Client: My target is a HIT domain-containing protein from Alphaproteobacteria: MIQSPNDFSLDPRLAGDTIPLGDFPLSRVLMMDECRYPWVILVPRRDRLIELTDLSEAETETLWGELRQTSAAIASLGTKLNVGALGNVVAQLHIHVIARTPGDPAWPGPVWGHSPRQPWPDAQARDARAAELRARLGLAAATK

My starting minibinder is: SQLFKVIKFMLKFILKYIKDLDKDKDSGLEFLFPYDKKKKGNVLRMTLDYNKESKTYKIKLSKFKLKN

Folding the sequences together gives this model.
């Protein structure tokens, strides 16, 4: 299947594990469906992006601002932030921003590779968390 | 190289993070980014830890292997 040059398509595996929060100027913003950690993912809406170094200088500056905004929005949900772009399973470039707290299940190690994802058991609670994150990120306020 | 570009990105983010952090609280940041396309799980790990009591910043850079 060939997409038009202006289409962005989110990898089905990312889409299947996440709840969409909205869009920043560059990135699609997702919440990982994971109840143990506050976890946001930024996916730059550019074709053929595999690694962070594939971005132009201008795109890198935009992404940096979006990561800073995301970090500021969720920092108070933990005491430490983990930021990463690993690409081992899903090659499409996506950057994780995760709020960590001492004693959380993977502490003190990285979340990646620690244990299987633990989806929210209650969709209403999941969607309430998504709404909270959307508001913190300024996405709900910008929907007008 | 990819390694240098990743390190530059990490450092730029950390310097801005330091400017914005609340100096009355302990805080930390950990980056994990791949540097080797051939070896799955091989990442650069860069950490920043700020200690409010000593007013110190510790930055560490290392290779790290994630378990699959």
């Amino acid at each position: 299947m060939i997409q038009s040059p202006n289409d962005f398509s989110l990898d089905p595996r990312l889409a299947g594990d996440t709840i969409p929060l909205g869009d920043f100027p560059l990135s699609r913003v997702l919440m990982m469906d994971e109840c143990r950690y506050p976890w946001v993912i930024l996916v730059p809406r550019r074709d053929r992006l595999i690694e962070l170094t594939d971005l132009s200088e201008a795109e890198t500056e935009t992404l940096w601002g979006e990561l800073r905004q995301t970090s500021a929005a969720i920092a108070s949900l933990g005491t430490k932030l983990n930021v990463g772009a690993l690409g081992n399973v899903v090659a499409q470039l996506h950057i994780h921003v995760i709020a960590r707290t001492p004693g959380d299940p993977a502490w003190p190690g990285p979340v990646w590779g620690h244990s299987p994802r633990q989806p929210w058991p209650d969709a209403q609670a999941r969607d309430a968390r998504a709404a909270e994150l959307r508001a913190r990120l300024g996405l709900a306020a910008a929907t007008k | 190289s990819q390694l240098f570009k990743v390190i530059k990105f990490m450092l730029k983010f950390i310097l801005k993070y330091i400017k914005d952090l609340d100096k009355d609280k302990d805080s930390g940041l950990e980056f994990l980014f791949p540097y080797d396309k051939k070896k799955k799980g091989n990442v650069l790990r860069m950490t920043l830890d700020y200690n409010k009591e000593s007013k110190t910043y510790k930055i560490k850079l290392s290779k790290f292997k994630l378990k699959n």

How does it sit?

Consultant: Its first helix lays Phe9 and Phe13 against target Leu52, Thr60, Trp64 and Leu67. Its first strand pairs with the target backbone at Leu81, Val83 and Ala85. All structures and outcomes here are computed, not measured.

Client: Binder Lys5 rests on target Thr53, and binder Tyr17 grazes target Leu81. Do K5R and Y17R together compromise predicted binding?

Consultant: No, the mutant matches the start, which remains the baseline. Arg5 keeps the Thr53 contact and Arg17 only skims the target, apparently adding little.

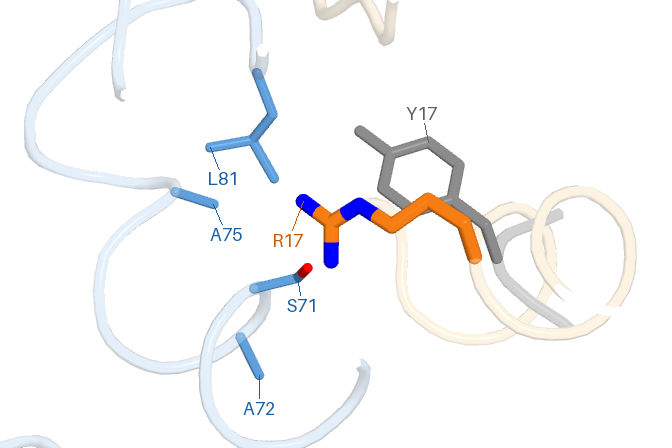
Y17R is shown near target Ser71, Ala72, Ala75 and Leu81, with the old side chain gray, the new orange and the target's blue. In every panel, a dashed line is a polar contact in that particular model; the text counts only contacts that most of the models share.

Client: Binder Asp26 has no steady partner. If we swap in D26I with Y17I, does the predicted hold differ?

Consultant: Yes, it improves, and both changes enter the baseline. Ile17 meets target Ser71, Ile26 lies against target Ala75, Thr79 and Lys80, and binder Ser27 pairs with Thr79's backbone. Added packing and longer pairing probably help, though neither change is isolated.

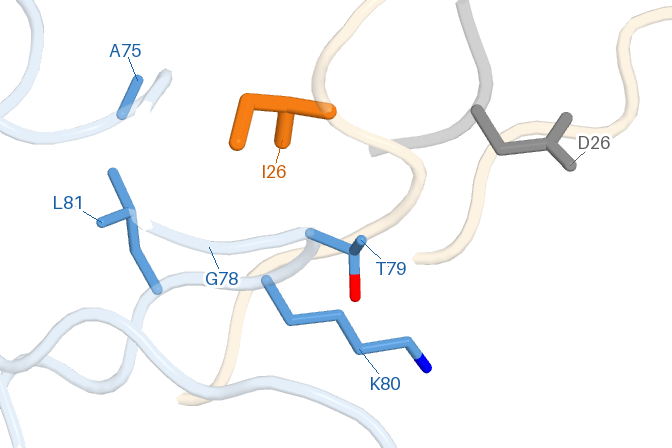
D26I is shown near target Ala75, Thr79 and Lys80, with the old binder laid onto the new pose.

Client: Binder Leu21 brushes target Ala72 and Ala75, while binder Pro34 touches target Ala85 and Leu86. Is the L21V, P34V mutant predicted to bind more or less avidly?

Consultant: Less avidly in the model, so both are dropped. Val34 gains a backbone hydrogen bond to Ala85, but Val21 loses touch with the target. Either change could be responsible.

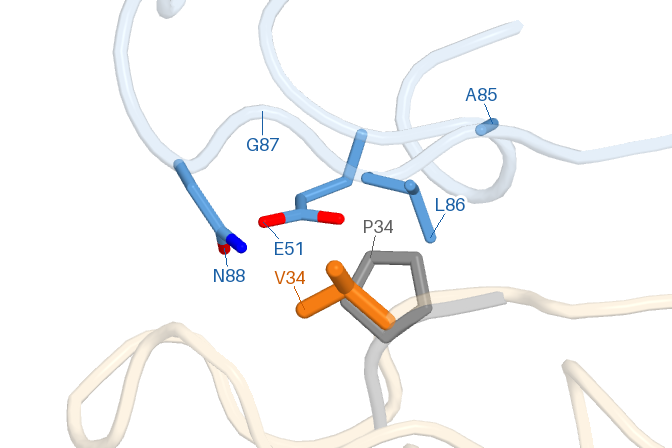
P34V is shown near target Ala85 and Leu86.

Client: Binder Glu30 pairs with the target strand and hydrogen-bonds to its Asn82. Is E30D predicted to bind worse?

Consultant: No, it is equivalent, and Glu30 stays. Asp30 leans on Asn82 and keeps the backbone pairing, which probably matters more than side-chain length.

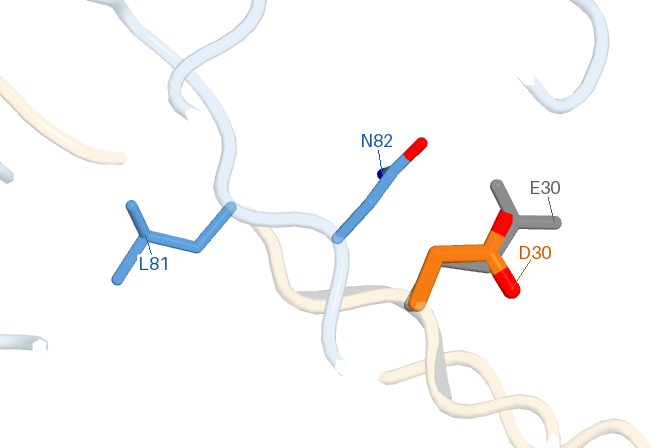
E30D is shown beside target Leu81 and Asn82.

Client: Binder Phe9 nestles against target Leu52, Thr60 and Trp64, and binder Lys67 grazes target Gly113. Do F9E and K67E compromise predicted binding?

Consultant: Yes, severely, so neither is kept. The model finds no reliable placement for the binder. A charge in Phe9's greasy site is the likely cause, though K67E may contribute.

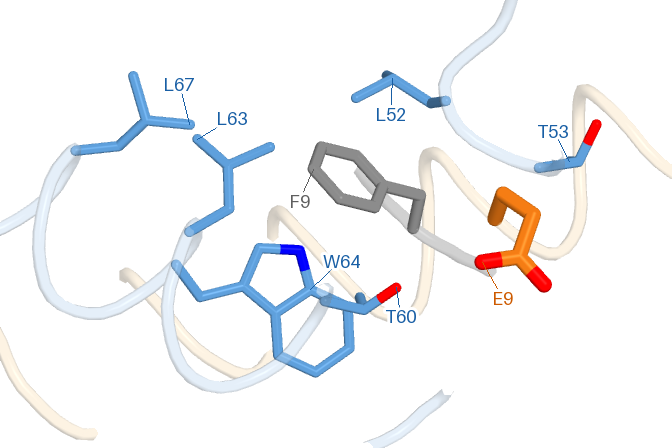
F9E is shown with target Leu52, Thr60, Trp64 and Leu67.

Client: Binder Phe13 touches target Trp64, Leu67, Arg68 and Val83. With F13H, does the predicted hold differ?

Consultant: Yes, it weakens, and the baseline stands. Of those partners, His13 keeps only Trp64. Its polar ring probably suits this largely hydrophobic patch poorly.

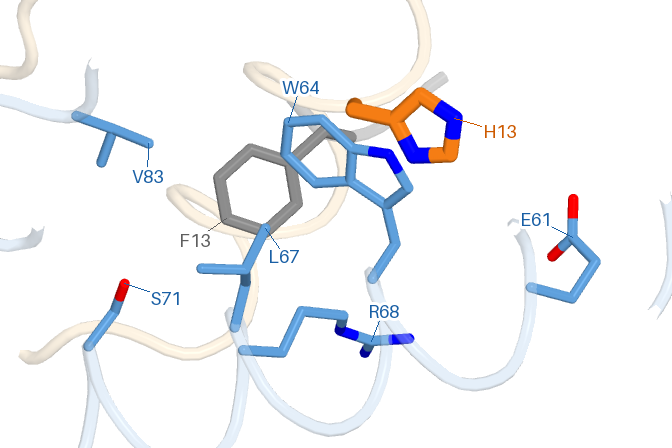
F13H is shown among target Trp64, Leu67, Arg68 and Val83.

Client: Binder Gln2 hydrogen-bonds to target Glu51. Is Q2E, with F13Y in that same patch, expected to bind more or less avidly?

Consultant: Less avidly, by prediction, so neither stays. Glu2 puts a negative charge beside Glu51, while Tyr13 hydrogen-bonds to target Ser71. Repulsion, the added hydroxyl or both may be costly.

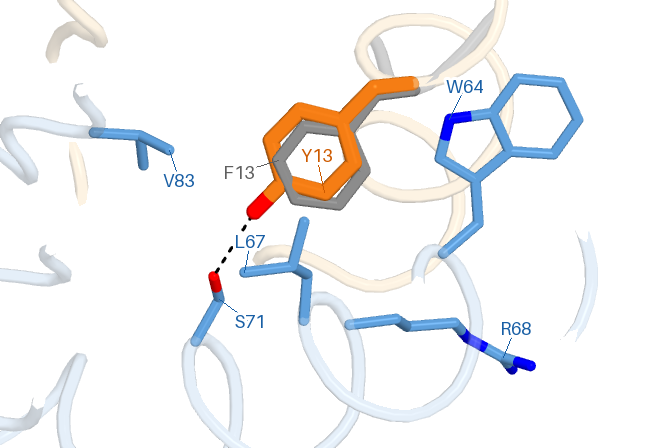
F13Y is shown among target Trp64, Leu67, Ser71 and Val83.

Client: Is F13L, replacing the same ring, predicted to bind worse than the baseline?

Consultant: No, it is better and becomes the baseline. Leu13 keeps target Trp64 and Leu67, and binder Phe9 now reaches Leu67 too. A smaller, still nonpolar side chain may let the helix settle more comfortably.

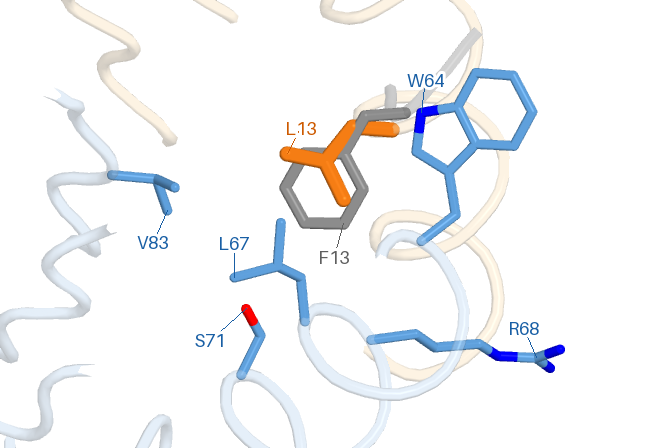
F13L is shown near target Trp64 and Leu67.

Client: Binder Pro34 now rests on target Ala85. Does P34S compromise predicted binding?

Consultant: No, it is an improvement and carries forward. Ser34 touches target Leu86 and forms a backbone hydrogen bond with Ala85, plausibly using the amide hydrogen that proline lacks. Valine makes that bond too, so its branching or the accompanying L21V may cancel the benefit.

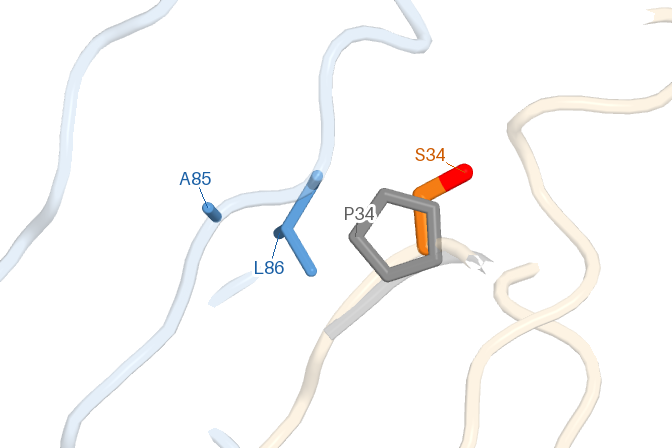
P34S is shown beside target Ala85 and Leu86.

Client: Binder Gln2 bonds to target Glu51, Lys12 touches target Trp64, Lys16 meets target Glu61, Trp64 and Arg68, and Phe31 covers target Val83. With Q2K, K12R, K16E and F31M, does the predicted hold differ?

Consultant: Yes, it strengthens, and all four join the baseline. Lys2, Arg12 and Glu16 form salt bridges with target Glu51, Glu61 and Arg68 respectively, while Met31 hardly reaches Val83. Matching charges is a plausible reason, but no single change can take the credit.

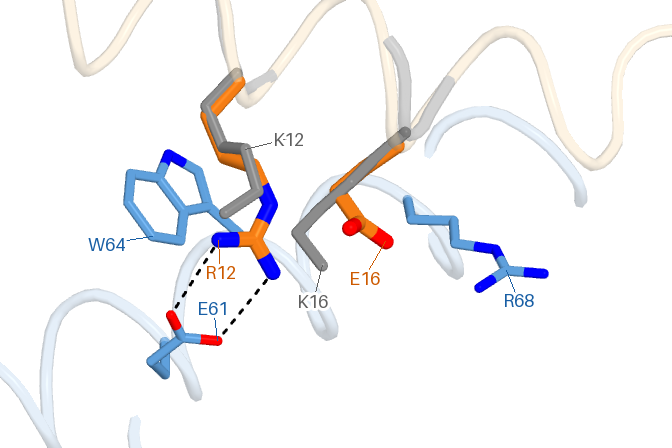
K16E and K12R are shown with target Glu61, Trp64 and Arg68.

Client: Binder Lys19 now lies against target Arg68, a like charge. Is K19Y predicted to bind more or less avidly?

Consultant: Less avidly in the model, so Lys19 stays. Tyr19 still touches Arg68 and removes the apparent repulsion, so the contacts don't explain this result.

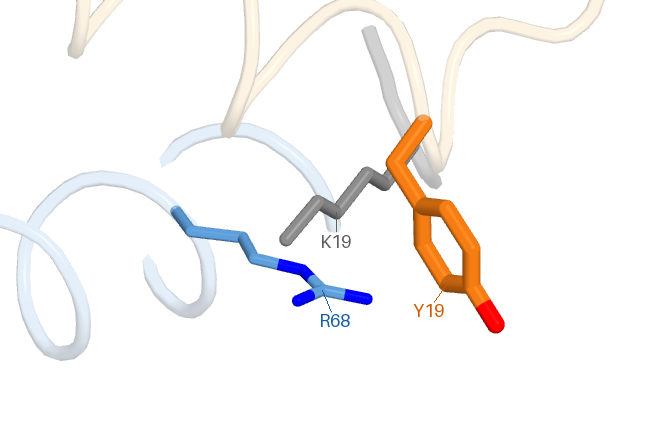
K19Y is shown beside target Arg68.

Client: Binder Leu29 sits against target Leu81 and Val83. Is L29I predicted to bind worse?

Consultant: No, it is about equal, and Leu29 stays. Ile29 only skims target Lys80 and Leu81, but binder Asp49 gains a salt bridge to Lys80, perhaps compensating.

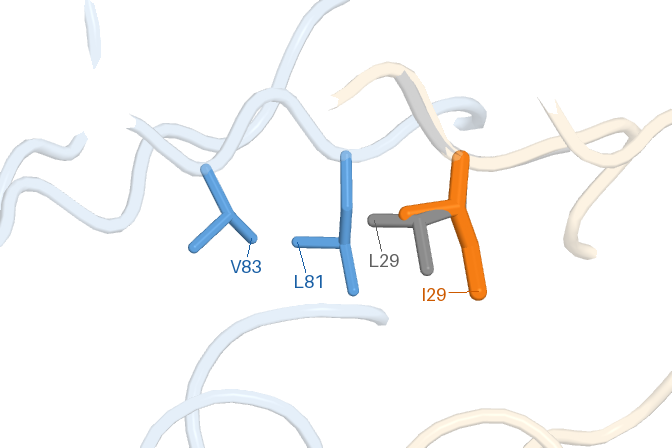
L29I is shown near target Leu81 and Val83.

Client: Binder Leu13 contacts target Trp64 and Leu67. Does L13Y compromise predicted binding?

Consultant: Yes, greatly, so Leu13 remains. Tyr13 trades those partners for target Val83 and Ser71, hydrogen-bonding to the latter. That bond seemingly cannot repay the lost packing, consistent with the other polar rings tried here.

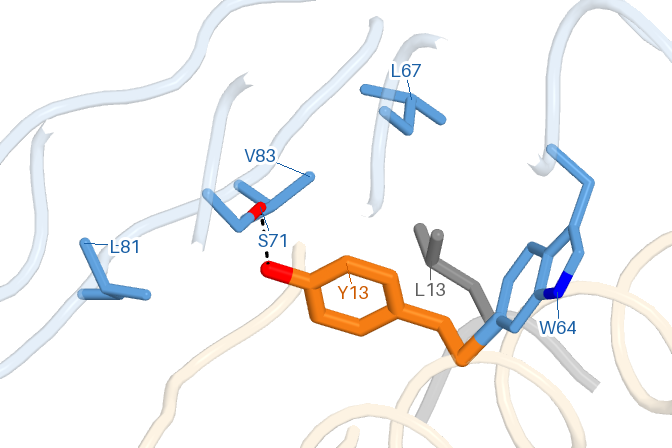
L13Y is shown among target Trp64, Leu67, Ser71 and Val83.

Client: Binder Gly28 pairs with the backbone of target Leu81. If we swap in G28K, does the predicted hold differ?

Consultant: Not really, so Gly28 stays. Lys28 keeps the pairing and lies along target Lys80. The backbone probably does the work here.

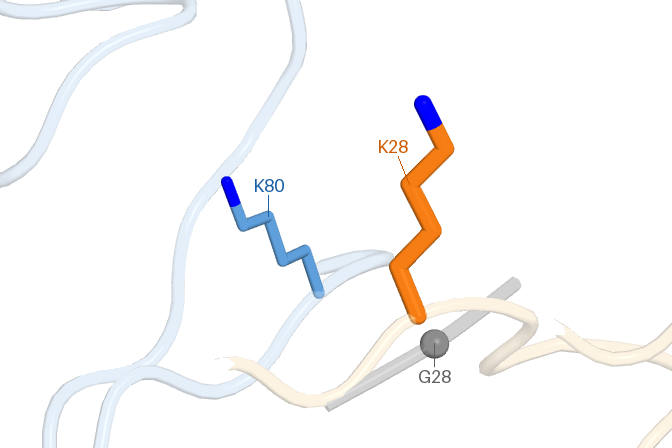
G28K is shown beside target Lys80.

Client: Binder Ile26 rests on target Ala75 and Thr79. Is I26S expected to bind more or less avidly?

Consultant: About equally, by prediction, and Ile26 stays. Ser26 hydrogen-bonds to Thr79's backbone, and binder Asp49 bridges to target Lys80. Polar contacts can apparently stand in for this packing.

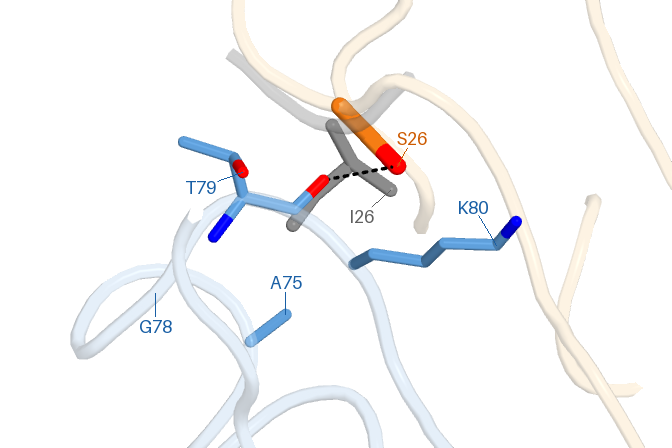
I26S is shown near target Ala75 and Thr79.

Client: Binder Phe33 spans target Leu52, Val83, Gly84 and Ala85. Is F33V predicted to bind worse?

Consultant: Yes, it is worse, so Phe33 remains. Val33 reaches only Leu52 and Ala85, and is probably too small to fill the site.

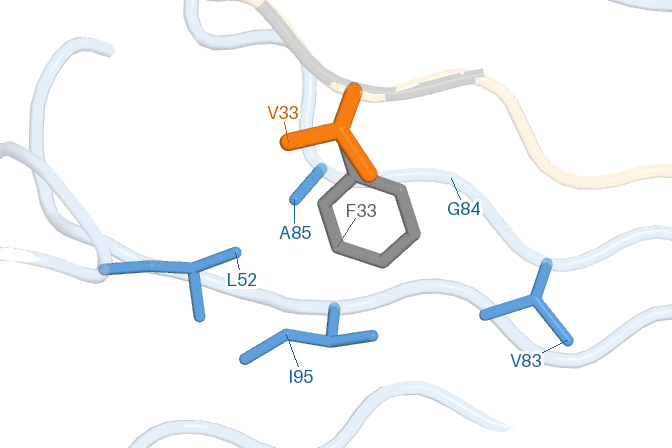
F33V is shown among target Leu52, Val83, Gly84 and Ala85.

Client: Which design is best overall?

Consultant: The one carrying Q2K, K12R, F13L, K16E, Y17I, D26I, F31M and P34S. It has a confidently modelled interface and is predicted to bind far better than the start: SKLFKVIKFMLRLILEIIKDLDKDKISGLEMLFSYDKKKKGNVLRMTLDYNKESKTYKIKLSKFKLKN

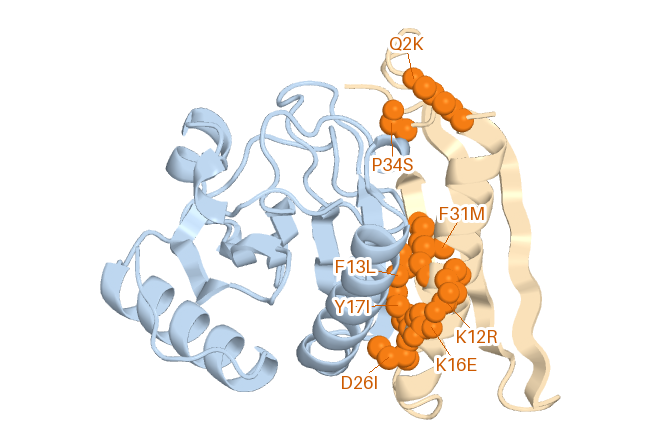
The final complex shows the target pale blue and the binder pale orange, with side chains that differ from the start as orange spheres.

Client: What does this target want from a binder?

Consultant: The predictions favor a hydrophobic center, with binder Phe9, Leu13 and a large side chain like Phe33 covering target Leu52, Trp64, Leu67 and Val83. Alongside it, they favor backbone pairing with target Thr79 through Ala85, ending in serine rather than proline at binder position 34. Binder positions 26, 28, 29 and 30 tolerate some variation.

Along the helix, they favor positive residues at binder positions 2 and 12, facing target Glu51 and Glu61, and a negative one at 16, facing target Arg68, though these are supported only as a group. In the binder, they argue against polar rings at 13, shrinking 33, tyrosine in place of Lys19 and probably a charge at 9.